The target is a sulfurtransferase from Riesia.

Target sequence: MNELKKDLYKKDKEGFIKYPENWNQKVAFELAKLEGIELTMDHWKIINLIRKFYFKFGIFPKMRDLDEFLYKMYGNRLSSRKLYQLFPKNPIFQASKIAGLPKPTVCI

Starting nanobody, numbered sequentially along the chain: QVQLVESGGGLVQVGGSLRLSCVVSGSISSNSIMGWYRQAPGKRREMVADILVLGIAGYAGSVKGRFTISRDNAKKTSYLQMNNVKPEDTGVYYCRLDQDSDYWGQGTQVTVSS

The predicted pose of the binder on its target:
């Protein structure tokens, strides 16, 4: 059954979806499974913040941008320790991939 | 145009129950987060509960186990079931829709009386 869902969000070799307009919460859940991440509401807030940042500014946020944006939107502060607990390998890359954003191509 | 209208607020006795509703007019994204926030006089607005389109929910520690958030995507409505209410639950409850932009309702007063 999971294999049928893989075809709905066509991915490149690195796991980034090719057509961001097809992204939704179901696609994000499946992409997170491929990253070994079980999404919680804390994950979803980061994913939504990264999407909002990218669509507003046209660039990917750095960890400091996420902390500032999280505080503005939800009143919470975010430590780098918490970010790595949520996205263990690379918070910005993993969250961006799960958020269905284009692959970051350079220094993010 | 997106508008949020809360209803269901009012007076409730300590230990009682109350159900808040929030109806959204306009477009809802399949990627939206609906939520409830509250503000007591002189306090900052605080998160109470959030819920995804898929039904995954999160709660503030102070309400976990007592409040339940749900959403009906077809009706564009979120619900906050408040059980075993306490005096500290008194405040104005705001519905929030977090999608392309951040949308808020007008707020509905909940007053917990002893």
């Amino acid at each position: 059954m999971n294999e049928l869902k893989k075809d709905l969000y066509k991915k490149d070799k690195e796991g980034f979806i090719k057509y961001p307009e097809n992204w939704n919460q179901k696609v994000a859940f499946e992409l997170a499974k491929l990253e070994g991440i079980e999404l919680t509401m804390d994950h979803w807030k980061i994913i939504n913040l990264i999407r909002k940042f990218y669509f507003k500014f046209g660039i990917f946020p750095k960890m400091r941008d996420l902390d500032e944006f999280l505080y503005k939107m939800y009143g919470n502060r975010l430590s780098s320790r918490k970010l790595y607990q949520l996205f263990p390998k690379n918070p910005i890359f993993q969250a961006s991939k799960i958020a269905g954003l284009p692959k970051p191509t350079v220094c993010i | 145009q997106v508008q949020l209208v809360e209803s269901g607020g009012g007076l409730v006795q300590v230990g009682g129950s109350l159900r808040l509703s929030c109806v959204v007019s306009g477009s809802i994204s399949s990627n939206s987060i609906m939520g409830w926030y509250r503000q007591a006089p002189g306090k900052r607005r605080e998160m109470v509960a959030d819920i995804l389109v898929l039904g995954i929910a999160g709660y503030a520690g102070s309400v976990k186990g007592r409040f339940t958030i749900s959403r009906d995507n077809a009706k564009k409505t979120s619900y906050l079931q408040m059980n075993n209410v306490k005096p500290e639950d008194t405040g104005v409850y705001y519905c929030r829709l977090d999608q392309d932009s951040d949308y808020w309702g007008q707020g509905t007063q909940v007053t917990v009386s002893s």

All structures and binding outcomes here are a computer model's predictions, not measurements.

What happens when the binder takes N31→M in CDR1 and R96→H in CDR3?

Result: Predicted binding is reduced. Binder N31 rests against target W23 and N24 and hydrogen-bonds to the Q25 backbone, while binder R96 bonds to the backbone of target M73 and leans on Y74. The candidate cannot be placed reliably on the target, and the effects of its two changes cannot be separated.

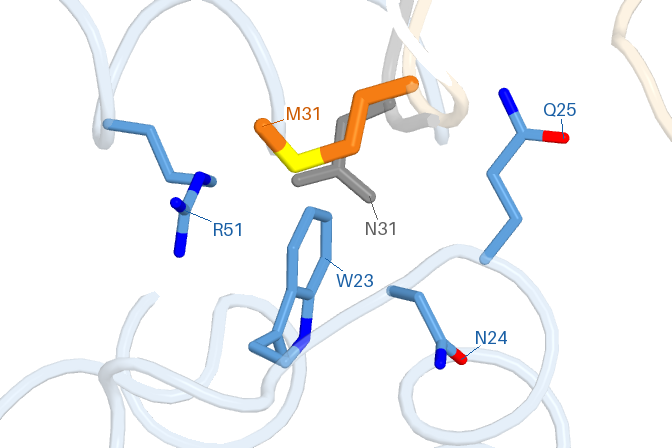
Binder N31→M with target W23, N24, Q25 and R51, showing the old side chain in gray, the new one in orange and the target's residues in blue. Dashes in these pictures mark polar contacts in a single prediction; the text follows the consensus of the predictions, so the two can differ.

How do two aromatic changes in the binder's CDR2, D50→Y and L52→F, fare?

Result: The modelled interface deteriorates. Binder D50 forms a salt bridge with target K45, and binder L52 nestles against target Q25, M41 and W44. No dependable binding arrangement emerges for the candidate. Lost charge pairing, crowding by the rings, or both could be responsible.

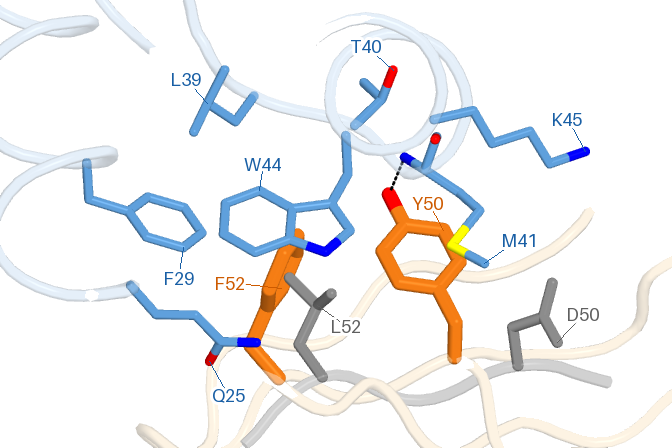
Binder D50→Y and L52→F, with target residues including Q25, M41, W44 and K45.

What comes of pairing S30→R in CDR1 with L54→I in CDR2?

Result: Predicted binding is essentially unchanged. Where serine only grazes the target, binder R30 lies against target N24 and hydrogen-bonds to the backbone of E21 and W23. Binder I54 keeps the backbone bond to target Q25 and trades contact with K26 for F29. The added bonds bring no net benefit, and the starting design stays.

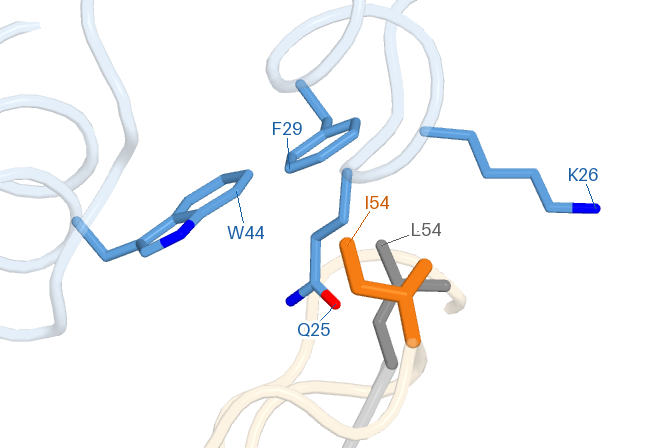
Binder L54→I beside target Q25, K26, F29 and W44.

Does S32→T in CDR1 make a difference?

Result: The modelled interface holds about level, and the change is not kept. Binder position 32 bonds to target Q25 through its backbone, which threonine does just as serine does. Binder L54 also picks up contact with target F29, to no evident advantage.

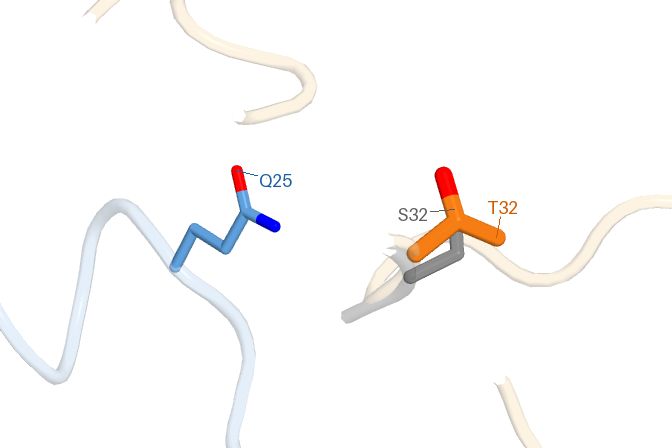
Binder S32→T next to target Q25.

How does the binder respond to L52→V together with R96→H?

Result: Predicted binding stays about the same, so neither change is adopted. The smaller binder V52 still reaches target Q25, M41 and W44, and binder I56 gains contact with target M41. Binder H96 gives up arginine's contacts with target M73 and Y74. That this loss is tolerated suggests N31→M is the more damaging change in the first candidate.

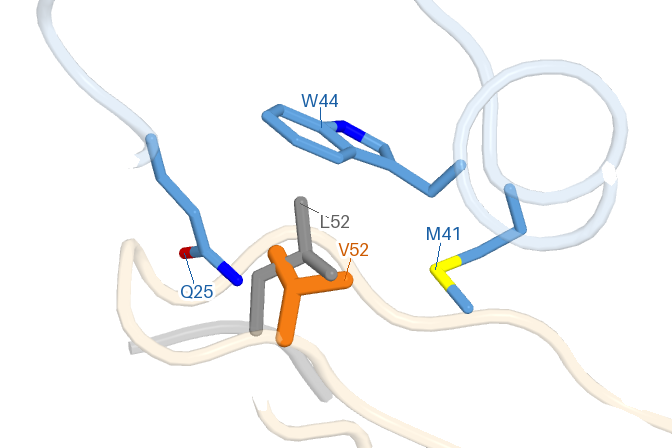
Binder L52→V with target Q25, M41 and W44.

What if the binder carries N31→V and R96→Y?

Result: The modelled interface deteriorates, with no trustworthy placement of the binder. Valine cannot supply asparagine's side-chain hydrogen bond to the backbone of target Q25. Both candidates that replace binder N31 fare worse, which points to a role for that bond, although both also alter position 96.

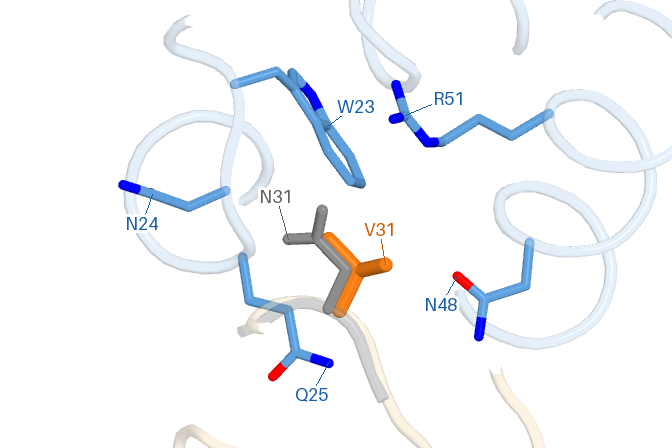
Binder N31→V with target W23, N24, Q25, N48 and R51.

What is the effect of D50→I in CDR2 with D98→L in CDR3?

Result: Predicted binding is reduced. Binder D50 and D98 pair with K45 and K52 on a target helix, and D98 also hydrogen-bonds to target Y74. Hydrocarbon side chains can make none of these bonds, a plausible reason why the candidate finds no convincing fit. The cost of each change alone is unknown.

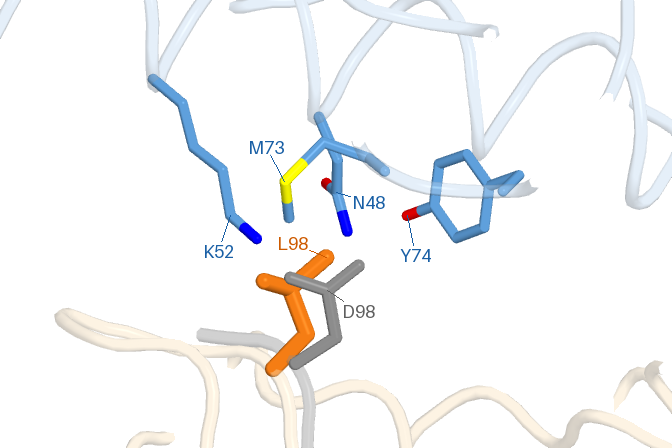
Binder D98→L, with the candidate overlaid on the earlier design's pose, beside target N48, K52, M73 and Y74.

How does S32→R in CDR1 fare on its own?

Result: This change reduces predicted binding and leaves the binder's placement uncertain. Serine and threonine both support the backbone bond to target Q25. Arginine has the same backbone, so its length or positive charge is the likely difficulty, perhaps through disturbing the loop.

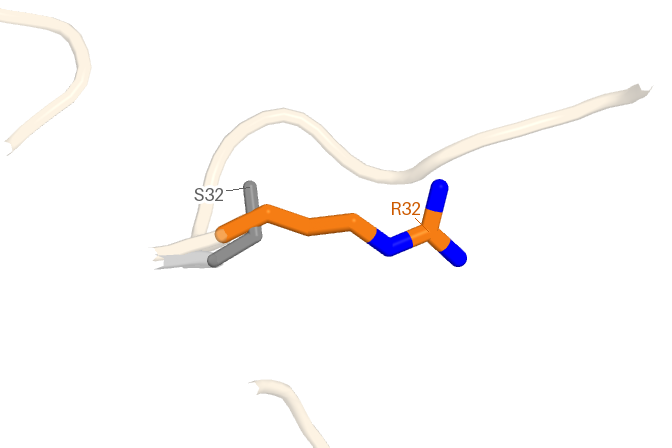
Binder S32→R, with no target residue near enough to be drawn.

What does lengthening a CDR3 acid, D98→E, do?

Result: Predicted binding is about unchanged, and aspartate stays. Binder E98 preserves the salt bridge to target K52 and the hydrogen bond to Y74, while also lying against both residues. The site appears to accept either length as long as the carboxylate is present.

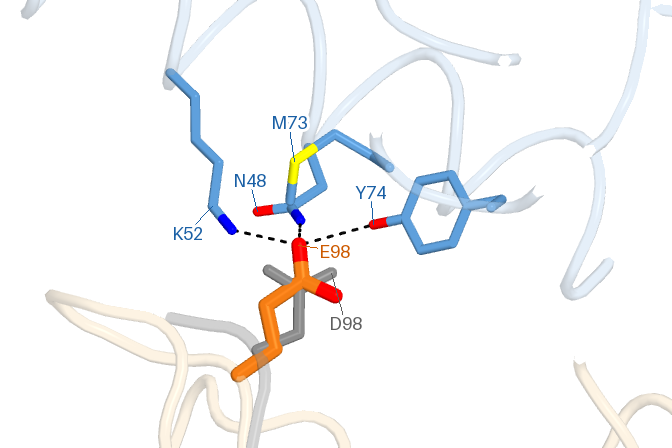
Binder D98→E with target N48, K52, M73 and Y74.

What follows from I56→L in CDR2 and S101→Y in CDR3?

Result: The modelled interface is much as before, and neither change is retained. Binder L56 adds target T40 and M41 to its contact with F29, which binder L52 and L54 now touch too. Position 101 of the binder makes no lasting contact as serine or tyrosine. Touching more residues does not necessarily make a better design.

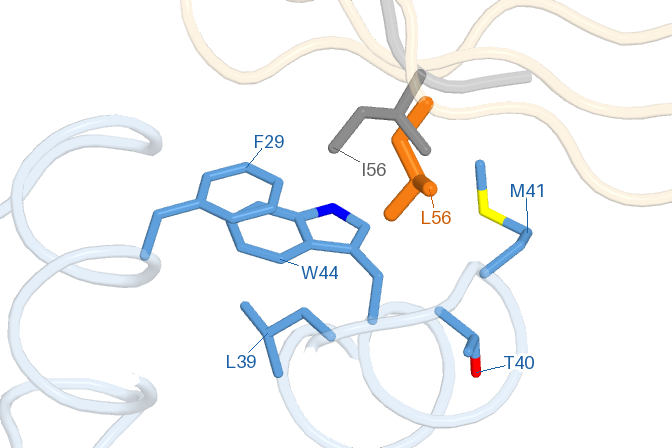
Binder I56→L with target F29, L39, T40, M41 and W44.

How does a candidate with S30→E and L54→I compare?

Result: Predicted binding is improved, and both changes enter the best design so far. Binder E30 settles against target N24, which serine only brushes. Binder I54 adds target F29 while keeping Q25 and K26. The earlier candidate with S30→R and L54→I differs only at position 30, so glutamate is preferred to arginine there. Its negative charge may suit the neighborhood of target K26, though no salt bridge appears. Whether the gain also needs I54 is untested.

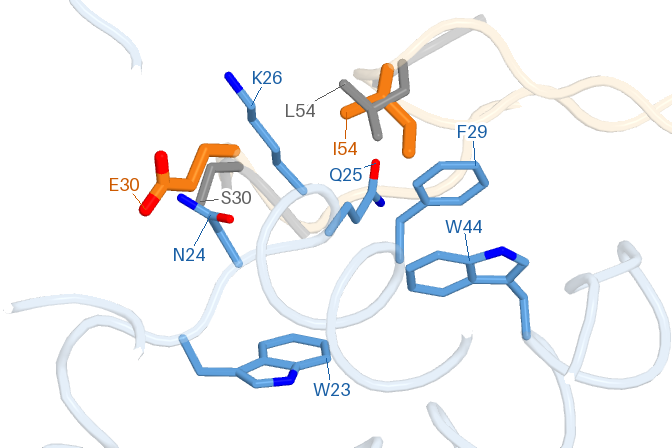
Binder S30→E and L54→I, with target residues including N24, Q25, K26 and F29.

Building on that design, what do L52→Y and I54→N do in CDR2?

Result: The modelled interface deteriorates. Binder Y52 loses target M41, and binder N54 leaves target Q25, K26 and F29 for W44, giving up its backbone bond. Binder N31 also loses its bonds to target Q25 and bonds to N48 instead. Despite new contacts elsewhere, the pair seems to unsettle the hold of both loops around target Q25.

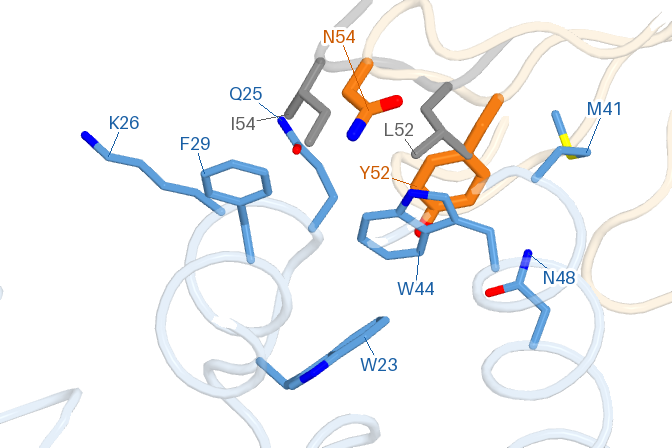
Binder L52→Y and I54→N, with target residues including Q25, F29, M41, W44 and N48.

What happens in CDR3 with D98→T and S101→D?

Result: Predicted binding drops. Binder D98 has a salt bridge to target K52 and hydrogen bonds to N48 and Y74, whereas threonine hardly reaches K52. The new acid at binder position 101 finds no stable partner, so a charge elsewhere in the loop apparently cannot stand in for one at 98.

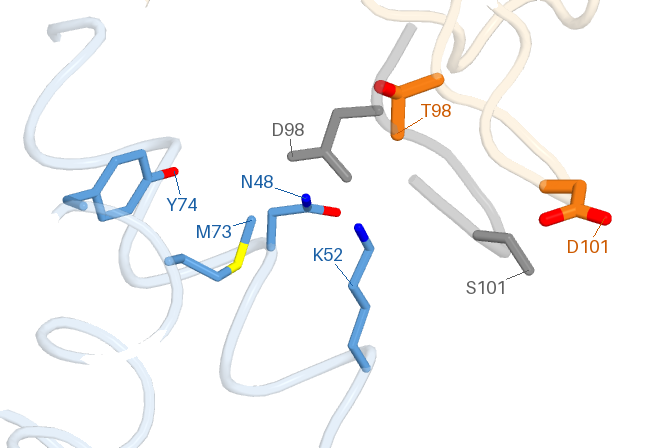
Binder D98→T and S101→D with target N48, K52, M73 and Y74.

Does A57→T in CDR2 make a difference?

Result: The modelled interface improves, and T57 joins the best design so far. Alanine and threonine both merely skim target M41, and binder I54 loses its contact with target K26. The contacts do not explain this gain.

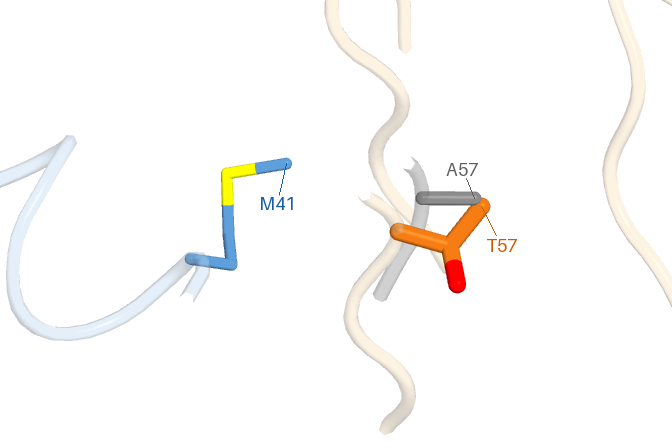
Binder A57→T near target M41.

And what of the neighboring change, G58→S?

Result: Predicted binding is reduced, so glycine stays. Binder S58 presses on target M41, which glycine scarcely meets, and binder E30 gains a hydrogen bond to target N24. These additions do not account for the decline. Glycine's small size or backbone freedom may matter here.

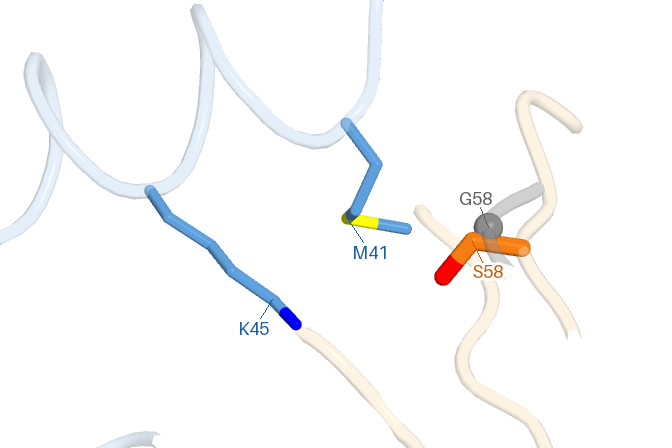
Binder G58→S with target M41 and K45.

What comes of I33→M in CDR1 with V53→T in CDR2?

Result: Predicted binding is greatly improved, and both changes are carried forward. Binder I33 touches target W44, whereas M33 reaches target M41, K45 and Y74. Binder T53 keeps the backbone bond to target Q25 without valine's packing. Binder R96 and D98 now also lie against target Y74, and binder I54 regains target K26. The long, flexible methionine may fill the space between target helices better, but neither change is tested alone, so the credit belongs to the pair.

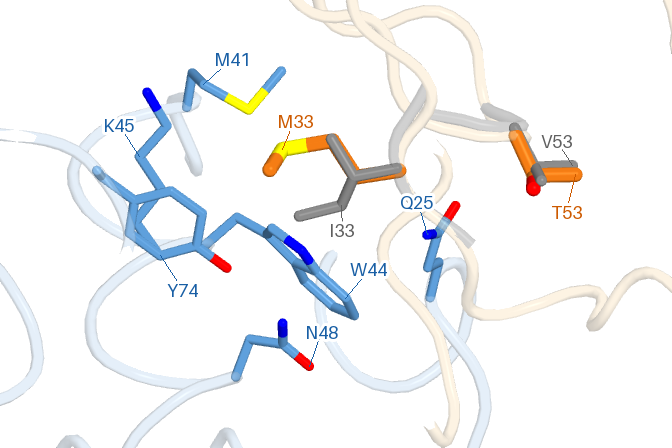
Binder I33→M and V53→T with target Q25, M41, W44, K45, N48 and Y74.

How does this design respond to D98→F in CDR3?

Result: The modelled interface deteriorates. Binder F98 lies against target K52, M73 and Y74, but the salt bridge to K52 and the hydrogen bonds to N48 and Y74 are gone. Binder R96 also loses contact with target Y74. Together with the leucine, threonine and glutamate candidates, this suggests that position 98 needs an acid.

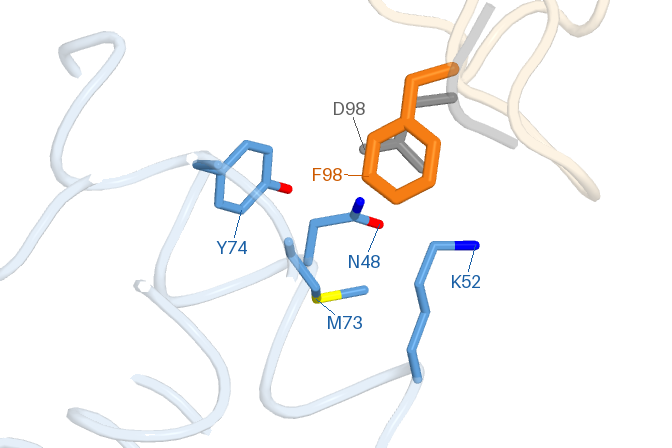
Binder D98→F with target N48, K52, M73 and Y74.

What is the effect of T57→L in CDR2 with D100→A in CDR3?

Result: Predicted binding is about the same, and neither change is kept. Before and after, binder position 57 makes only glancing contact with target M41, as does binder position 100 with target K52. Both seem to lie at the rim, where these replacements are tolerated.

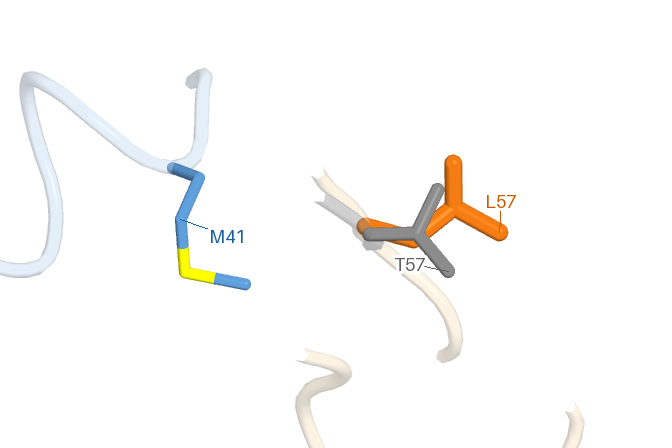
Binder T57→L near target M41.

The best design overall carries S30→E, I33→M, V53→T, L54→I and A57→T. Its interface is modelled with confidence, and its predicted binding is far better than that of the starting nanobody.

Final sequence: QVQLVESGGGLVQVGGSLRLSCVVSGSISENSMMGWYRQAPGKRREMVADILTIGITGYAGSVKGRFTISRDNAKKTSYLQMNNVKPEDTGVYYCRLDQDSDYWGQGTQVTVSS

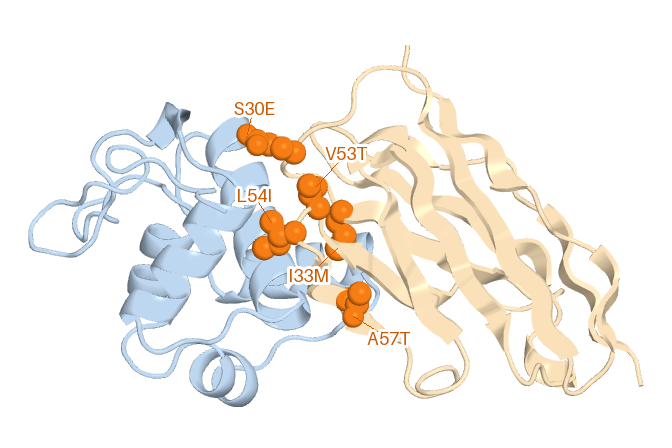
The whole final complex, with the target in pale blue, the binder in pale orange and the side chains that differ from the start as orange spheres.

The predictions favor a binder that surrounds target Q25 with backbone hydrogen bonds from positions 31, 32, 53 and 54. In CDR1 they favor asparagine at 31, whose side chain adds its own bond, a small serine or threonine at 32, and glutamate at 30 against target N24.

They also favor nonaromatic, hydrophobic side chains over target F29, M41 and W44: leucine or valine at binder position 52, and isoleucine or leucine at 54 and 56. The largest predicted gain comes with binder M33, spanning target M41, K45 and Y74, together with T53. Target K45 and K52 are best met by acids at binder positions 50 and 98, with the clearer evidence at 98, where the acid also bonds to target N48 and Y74. Binder R96 contacts target M73 and Y74 but appears replaceable, and at the rim threonine is preferred to alanine at binder position 57.

The changes to avoid in the binder, by these predictions, are removing the acid at 98, placing arginine at 32 and swapping glycine for serine at 58. Hydrophobic replacements for N31 or D50, aromatic rings at 52 and asparagine at 54 also look unfavorable, although each is seen only alongside another change.